Mutating an antibody Fv against a VOC domain-containing protein

The starting design is an antibody Fv that lies across a VOC domain-containing protein. Its light chain rests mostly against the target's helices, while its heavy chain covers the neighboring loops and reaches the strands beside them. Every structure and outcome described here is computed rather than measured.

Target sequence: MIKGFGGIFWRTRNLEAIKKWYSDVLQVEIEDWNGTVIKPQAGNETIFSFFSENDSYFPTEQQVMLNFQVYNLDETIKHLEQIGVPLAKKKESSEFGQFIWIEDPEGRLIELWEK

Starting design: VH: QVQLQQSGPGLVKPSGTLSLTCAVSGASINPFQFWSWVRQSPGRGLEWIGGITGSEVTYYSPSLKSRVTMSVDQPKNQFSLHLTSVTAADTAVYYCARLRFASSYWGQGTLVTVSS VL: DIQLTQSPSSLSVSVGDRVTITCRASQAIKHLLAWYQQKPGKAPKLLLYAADLLQSGVPSRFSGSGSGTDFTLTISSLQPEDFATYYCQHNLGLGFFGGGTKVEIK

Predicted starting complex, target first:
């Protein structure tokens, strides 16, 4: 029935700012139609999971947390440092890989992941 | 609307510790948000001191990091600045701030004078 | 560390003049630059962010341009309330402020 994810669509209070931020900070080029097509790459997995409403892994008032799988987390950290973006939590390592977190312009926590 | 209210002494003796607290209203400090301190010496420009998240990830200005610490008190919805071994060069107006990509919120400012 | 160099450090100008202030970053920062206005005894006020996006309530005579290392704030026709000190700042607050540009009446 379901072939895979077809898209994620978000509301924003400041469309121009969010487009610039995602393009500059995450190097996800947001085009004039206010989106981009991200094609799956080899080794890319998309995780669909649920957290209970009181789980504090990300802000309890935040309904959804985006996780972007990155090619190289150390290079991503270096980029974020160069452009002055603070980490919201210290880098963590587990059996699932390495993780960092940053805050988007509207207070959403975003997870960056290297498997 | 986020509002920032500063408190702390305006006079500190040389070699003492400067201590300021910023009370947040209109929003709750969560573990992930970044809260900053900025100062401005008389006749000089703005100088970023550092910042802290509610989970206490810290970033300090390289020139001050040996003397600065910050903390968060989530139950009181407050964050604090401590600067040790102060000299006359640390006399400034100190601001707490929430500095975001598309907005900023500032405390009222506190003039702290370092004088014997 | 990202260093921001503003120029000029001060301007003596008249109402109606076009004002241009520059900010140069020591390394490329894409569009991650804000401009602040500060009047004596007050906290800084955000004017522009992301190099060229106007904050709500800021008059359209203010504009910004640039990306990478070179950025410009322009006031197209200076008004009496625009006499202030202007600062560029690396957006998000982890960076540093420029040295400031004091815009004063001629």
């Amino acid at each position: 029935m379901i072939k895979g994810f077809g898209g994620i669509f978000w509301r924003t209070r400041n469309l121009e700012a969010i487009k610039k931020w995602y393009s500059d900070v995450l190097q996800v080029e947001i085009e004039d139609w206010n989106g981009t097509v991200i094609k799956p790459q080899a080794g890319n997995e998309t995780i669909f999971s649920f957290f209970s409403e009181n789980d504090s892994y990300f802000p309890t008032e935040q309904q959804v947390m985006l996780n972007f799988q990155v090619y190289n987390l150390d290079e991503t950290i270096k980029h974020l440092e160069q452009i002055g973006v603070p980490l919201a939590k210290k880098k963590e390592s587990s059996e699932f890989g390495q993780f960092i977190w940053i805050e988007d312009p509207e207070g959403r926590l975003i997870e960056l992941w290297e498997k | 609307q986020v509002q920032l209210q500063q408190s702390g002494p305006g006079l500190v003796k040389p070699s003492g510790t400067l201590s300021l607290t910023c009370a947040v209203s209109g929003a709750s400090i969560n573990p992930f948000q970044f809260w900053s301190w900025v100062r401005q010496s008389p006749g000089r420009g703005l100088e970023w001191i550092g910042g802290i998240t509610g989970s206490e990830v810290t970033y300090y200005s390289p020139s001050l990091k040996s003397r600065v610490t910050m903390s968060v008190d989530q139950p009181k919805n407050q964050f604090s600045l401590h600067l040790t071994s102060v000299t006359a060069a640390d006399t400034a107006v100190y601001y707490c701030a929430r500095l975001r990509f598309a907005s900023s919120y500032w405390g009222q400012g506190t003039l702290v004078t370092v004088s014997s | 560390d990202i260093q921001l160099t503003q120029s000029p450090s001060s301007l003596s100008v008249s109402v109606g003049d076009r004002v241009t202030i520059t900010c140069r970053a020591s390394q490329a920062i894409k569009h991650l630059l804000a401009w602040y206005q500060q009047k004596p005894g007050k906290a800084p006020k955000l004017l522009l962010y992301a190099a060229d996006l106007l904050q709500s309530g800021v008059p359209s005579r203010f504009s910004g341009s640039g990306s990478g290392t070179d950025f410009t704030l322009t006031i197209s026709s200076l008004q009496p309330e625009d006499f202030a000190t202007y600062y560029c700042q690396h957006n998000l607050g982890l960076g540093f402020f420029g040295g400031g540009t004091k815009v004063e009446i001629k």

Binder residues carry H: for the heavy chain or L: for the light chain, and residues without a prefix belong to the target. Numbering is sequential along each chain and follows no antibody scheme.

In the starting model, H:Phe32 nestles among Phe58, Pro59, Ala88, Lys89 and Leu109, and H:Phe101 lies against Ala17, Trp21 and Pro105. CDR-L3 and CDR-H2 follow the target from Ile83 to Lys90. Salt bridges join H:Arg98 to Glu103 and L:Asp52 to Lys20. Each candidate is made from the best design so far, called the baseline, and compared with it.

Q: What does L:D52E do, lengthening an acidic side chain in CDR-L2?

A: The predicted effect is neutral, and the baseline stays. L:Glu52 keeps the salt bridge that the aspartate makes with Lys20 and also leans against that lysine. Meanwhile, the backbone of L:Ala50 loses its hydrogen bond to Lys20, and H:Phe32 loses touch with Ala88. Either acid appears able to pair with this positive charge.

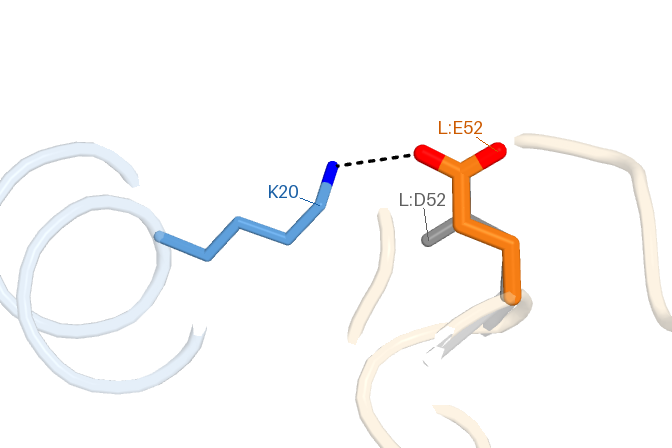
L:D52E beside Lys20, with the old side chain in gray, the new one in orange and the target in blue. Throughout, dashed lines are the polar contacts of just the one model drawn; the text counts only contacts that most of the models share.

Q: What happens when H:Y59F removes a hydroxyl from CDR-H2?

A: The prediction hardly moves, so the tyrosine remains. Phenylalanine still covers Pro86 but cannot make the tyrosine's hydrogen bond to the Leu87 backbone. Among other shifts, H:Asn30 gains a hydrogen bond to Glu61 and H:Arg100 loses its bond to the Pro105 backbone. The gains and losses may roughly cancel.

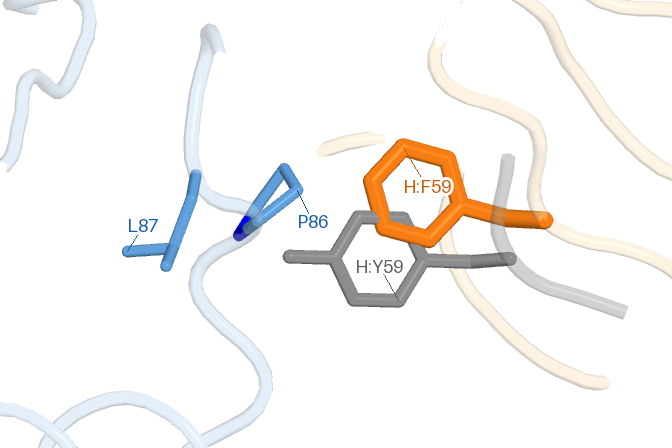
H:Y59F with target residues Pro86 and Leu87.

Q: How does H:F32Y fare, adding a hydroxyl in CDR-H1?

A: This candidate comes out level with the baseline and is not kept. Tyrosine preserves the ring's contacts with Phe58, Pro59, Ala88, Lys89 and Leu109 and adds a hydrogen bond to the Tyr57 backbone. A hydroxyl gives up bonds to water when it enters an interface, which may be why the new bond brings no clear benefit.

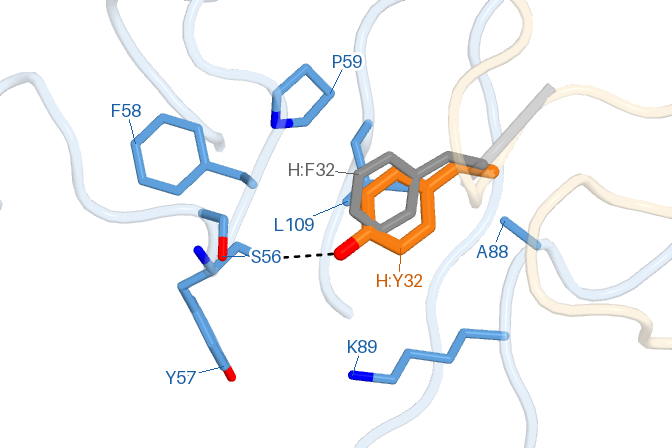
H:F32Y among target residues including Tyr57, Phe58, Pro59 and Leu109.

Q: What comes of H:A102I, a larger nonpolar side chain in CDR-H3?

A: The predicted effect is positive, and this candidate becomes the baseline. Alanine has no consistent contact with the target, whereas isoleucine reaches Pro105, already a partner of H:Phe101. The gain probably comes from covering more of the nonpolar proline ring while leaving the other contacts in place.

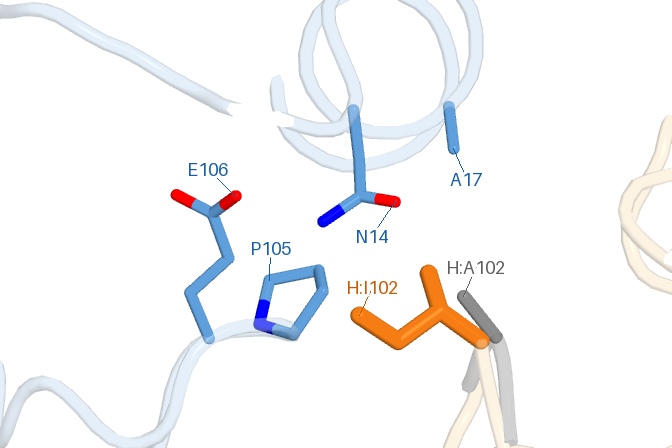
H:A102I with target residues Asn14, Ala17, Pro105 and Glu106.

Q: With H:Ile102 in place, what does H:Y59F do in CDR-H2?

A: Here the predicted effect is strongly negative, and the mutation is dropped. As before, the ring stays on Pro86, its bond to the Leu87 backbone disappears, and H:Arg100 loses its bond to Pro105. This time H:Ser55 also loses its hydrogen bond to the Ala88 backbone, and new contacts, such as H:Phe34 against Leu87, do not compensate. Releasing adjacent backbone positions may loosen CDR-H2, though the contacts do not show why the background matters. A mutation tolerated in one design can be costly in a close relative.

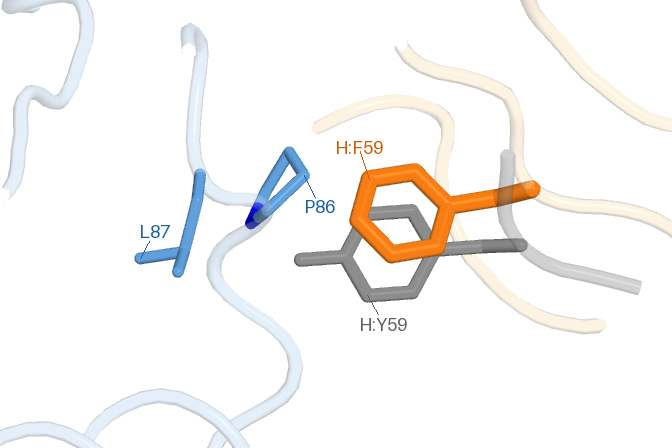
H:Y59F next to Pro86 and Leu87 of the target.

Q: What follows from L:G93H, which gives a CDR-L3 glycine an imidazole side chain?

A: Little change is predicted, and the baseline keeps its glycine. That residue only grazes Gly84 and Pro86, while histidine settles against Pro86. Extra contact with this proline is apparently not enough to improve the design.

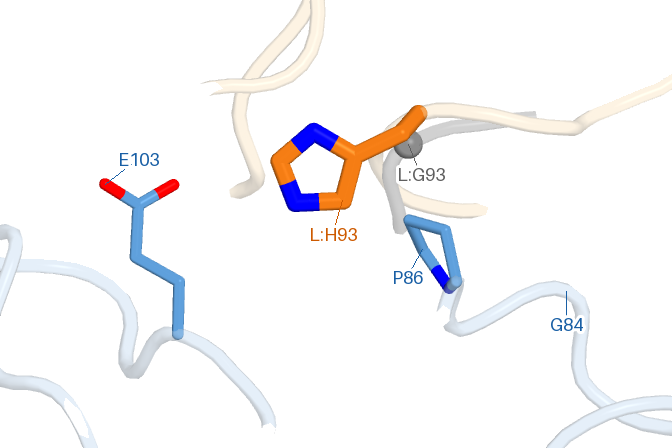
L:G93H with target residues Gly84, Pro86 and Glu103.

Q: How does the design respond to L:L53R, a positive charge in CDR-L2?

A: The mutation has a negative predicted effect and is set aside. Leucine lies against Glu16 and Ala17 on a target helix. Arginine touches only Glu16 and forms no salt bridge with it, although L:Ala50 picks up contact with Ala17. The spot seems to suit a compact nonpolar group, and a nearby acid does not guarantee a charge pair.

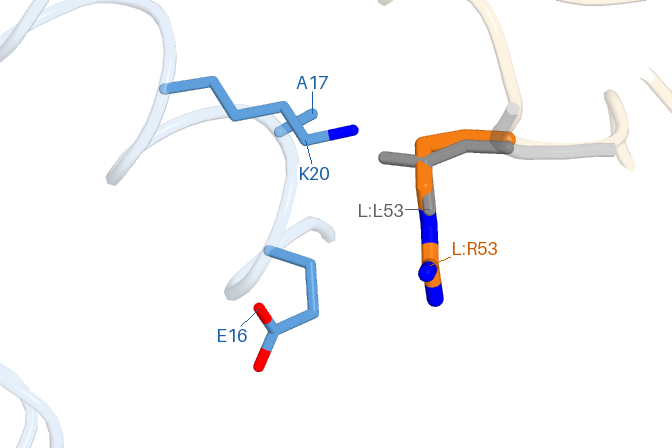
L:L53R with target residues Glu16, Ala17 and Lys20.

Q: What does H:S55T do, adding a methyl group in CDR-H2?

A: Its predicted effect is positive, so it joins H:A102I in the baseline. Threonine retains the serine's hydrogen bond to the Ala88 backbone and also rests against Lys89. Elsewhere, H:Asn30 gains contact with Pro59 and a hydrogen bond to Glu61. The likely advantage is that the hydroxyl survives while the added carbon meets the lysine's nonpolar stem, and the CDR-H1 contacts may contribute too.

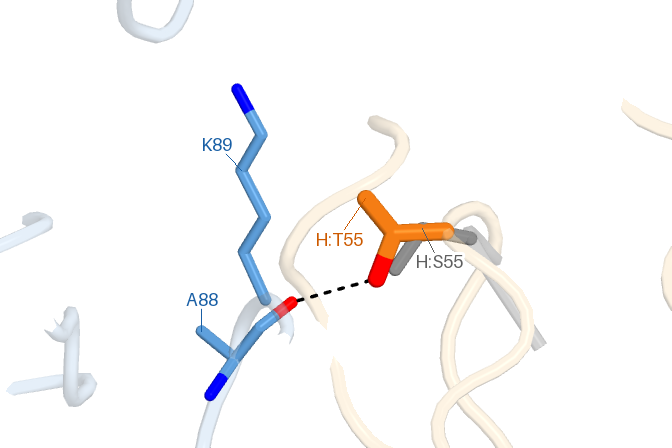
H:S55T with target residues Ala88 and Lys89.

Q: What happens when H:R98F trades a charge for an aromatic ring in CDR-H3?

A: The predicted effect is negative, and arginine stays. Its salt bridge with Glu103 is lost, and phenylalanine finds no lasting partner on the target. H:Arg100 takes over the pairing with Glu103 but gives up a hydrogen bond to the Glu106 backbone, while H:Thr53 loses contact with Ala88. The target's acid appears better served from position H:98.

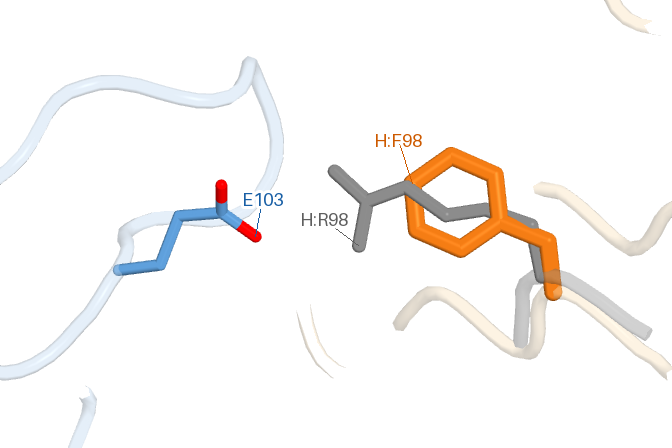
H:R98F with target residue Glu103.

Q: How does L:L92N fare, placing a polar side chain of similar size in CDR-L3?

A: A large negative effect is predicted, and the candidate is discarded. Asparagine touches Val85 as leucine does and adds a hydrogen bond to Trp21, while H:Thr55 slips off Lys89. These changes alone hardly account for so large a drop. A plausible cause is the cost of burying an amide in nonpolar surroundings, which the new bond may not repay.

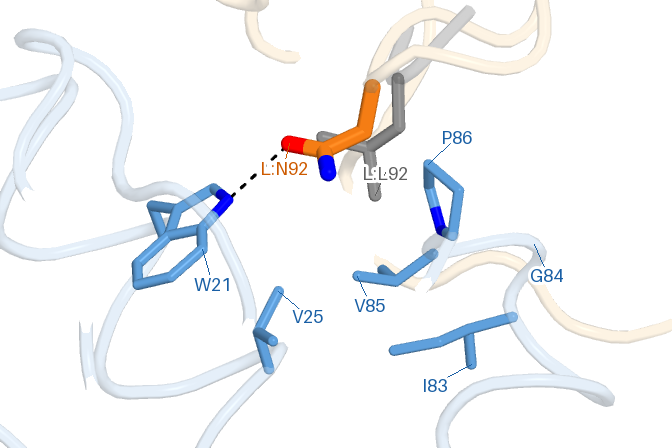
L:L92N among target residues including Trp21, Val25, Ile83 and Val85.

Q: What comes of enlarging the CDR-H1 ring with H:F32W?

A: The effect is predicted to be negative, leaving the baseline unchanged. Tryptophan keeps the contacts with Phe58, Pro59, Ala88 and Leu109 but loses Lys89, and nearby H:Asn30 lets go of Pro59 and Glu61. Added contacts in CDR-L3 do not make up the difference. Since phenylalanine and tyrosine perform alike here, the broader double ring probably fits less well and disturbs its own loop.

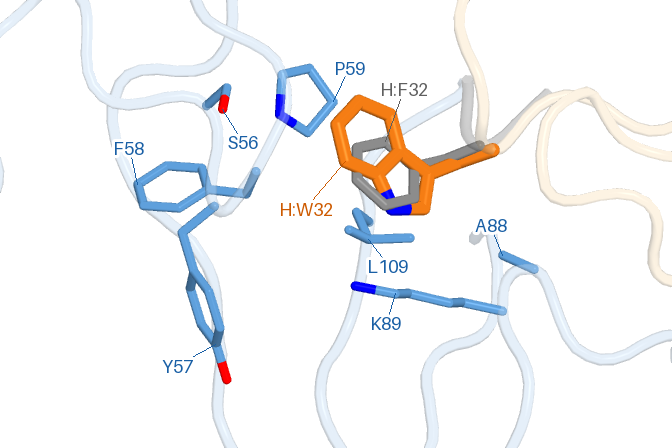
H:F32W among target residues including Phe58, Pro59, Lys89 and Leu109.

Q: What does H:R100H do, replacing a CDR-H3 arginine with a shorter, mostly uncharged residue?

A: The predicted effect is neutral, and the mutation is not carried forward. In the baseline, arginine lies against Glu106 and hydrogen-bonds to the backbone of Pro105 and Glu106. Histidine lies against Pro105 and bonds to the backbone of Asp104 and Pro105. One way of holding this loop seems about as good as the other.

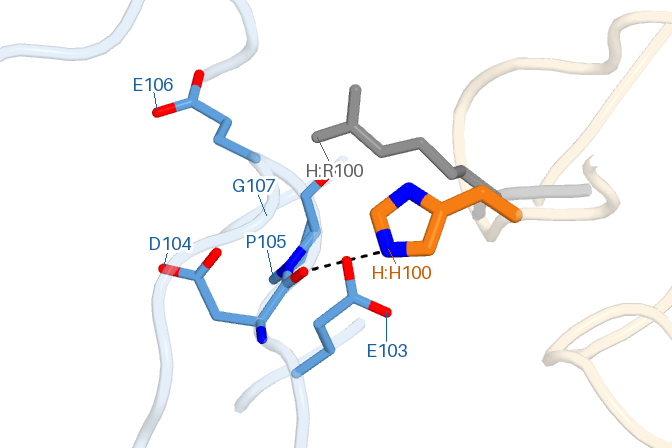
H:R100H with the target segment from Glu103 to Gly107.

Q: How does the design respond to L:L94E, an acid in CDR-L3?

A: With a negative predicted effect, this candidate is passed over. Leucine spreads across Gly84, Val85 and Pro86, whereas glutamate only brushes Gly84. Farther off, L:Leu32 gains contact with Val25 and H:Phe32 loses Lys89. The stretch under the leucine offers no positive charge, so glutamate likely sacrifices nonpolar packing for little return.

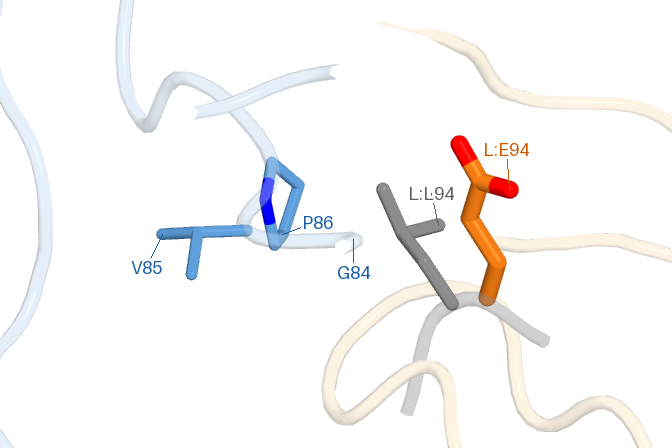
L:L94E with target residues Gly84, Val85 and Pro86.

Q: What follows from H:R100T, a small polar side chain in CDR-H3?

A: The prediction is essentially unchanged, and the baseline stands. Threonine scarcely reaches Pro105 and makes none of the arginine's backbone hydrogen bonds, and H:Asn30 loses its bond to Glu61. Taken with the histidine result, this suggests that H:Arg100 contributes less than its contacts imply.

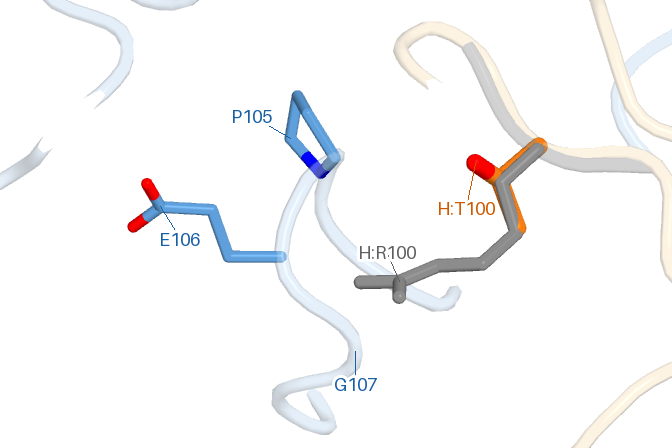
H:R100T with target residues Pro105, Glu106 and Gly107.

Q: What happens when L:G93P puts a rigid ring into CDR-L3?

A: The predicted effect is positive, and the mutation enters the baseline. Glycine has no stable contact here, while proline sits against Pro86. On either side, L:Leu92 gains contact with Ile83 and the L:Leu94 backbone hydrogen-bonds to that of Gly84. Some contacts fade, including the packing of L:His31 against Asp24 and L:Leu32 against Ile83, and the bond from H:Arg100 to Glu106. Because histidine also reaches Pro86 without benefit, albeit in an earlier baseline, proline may help mainly by holding the loop in a suitable shape.

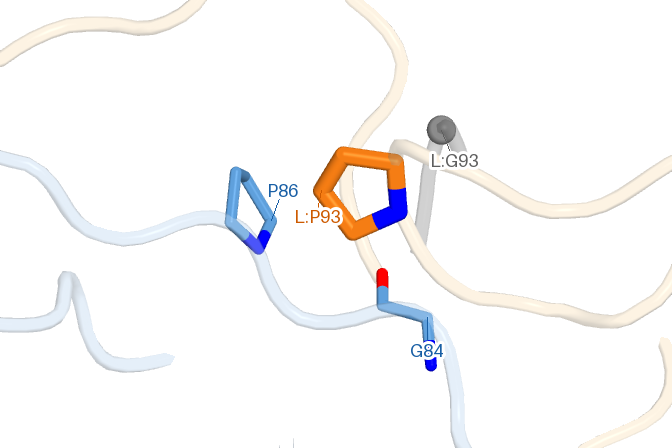
L:G93P with target residues Gly84 and Pro86.

The best design overall is H:A102I + H:S55T + L:G93P, and the combined predicted effect relative to the start is strongly positive. Its interface is modelled with confidence, though whether it really binds is unknown.

Final design: VH: QVQLQQSGPGLVKPSGTLSLTCAVSGASINPFQFWSWVRQSPGRGLEWIGGITGTEVTYYSPSLKSRVTMSVDQPKNQFSLHLTSVTAADTAVYYCARLRFISSYWGQGTLVTVSS VL: DIQLTQSPSSLSVSVGDRVTITCRASQAIKHLLAWYQQKPGKAPKLLLYAADLLQSGVPSRFSGSGSGTDFTLTISSLQPEDFATYYCQHNLPLGFFGGGTKVEIK

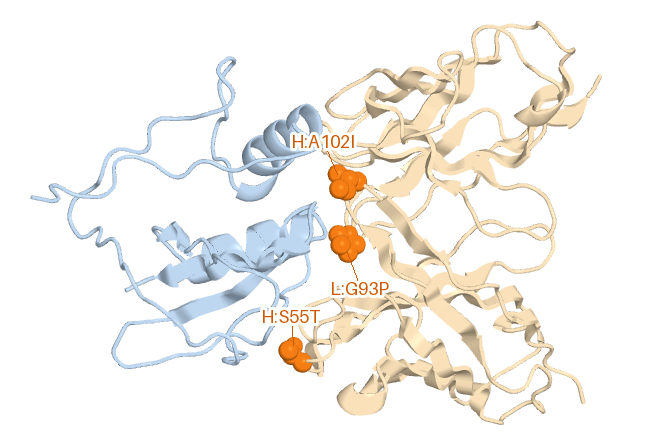
The whole final complex, with the target in pale blue, the binder in pale orange and the side chains changed by H:A102I + H:S55T + L:G93P as orange spheres.

Against this target, the predictions favor nonpolar cover along Ile83 to Pro86, with leucines at L:92 and L:94 and proline between them. Just beyond, they favor hydroxyls that reach the target backbone: H:Tyr59 for Leu87, and H:Thr55 for Ala88, with added packing against Lys89. They also favor a single aromatic ring at H:32 by Phe58 and Pro59, isoleucine at H:102 against Pro105, leucine at L:53 by Ala17, and arginine at H:98 opposite Glu103.

There is more freedom at L:52, where either acid serves, and at H:100, where arginine, histidine and threonine fare alike. The predictions argue against trading the leucines at L:53, L:92 and L:94 for polar or charged residues, enlarging H:32 to tryptophan, or replacing the charge at H:98 with a nonpolar ring. They also make removing the hydroxyl of H:Tyr59 a risk, harmless in one background and very costly in another.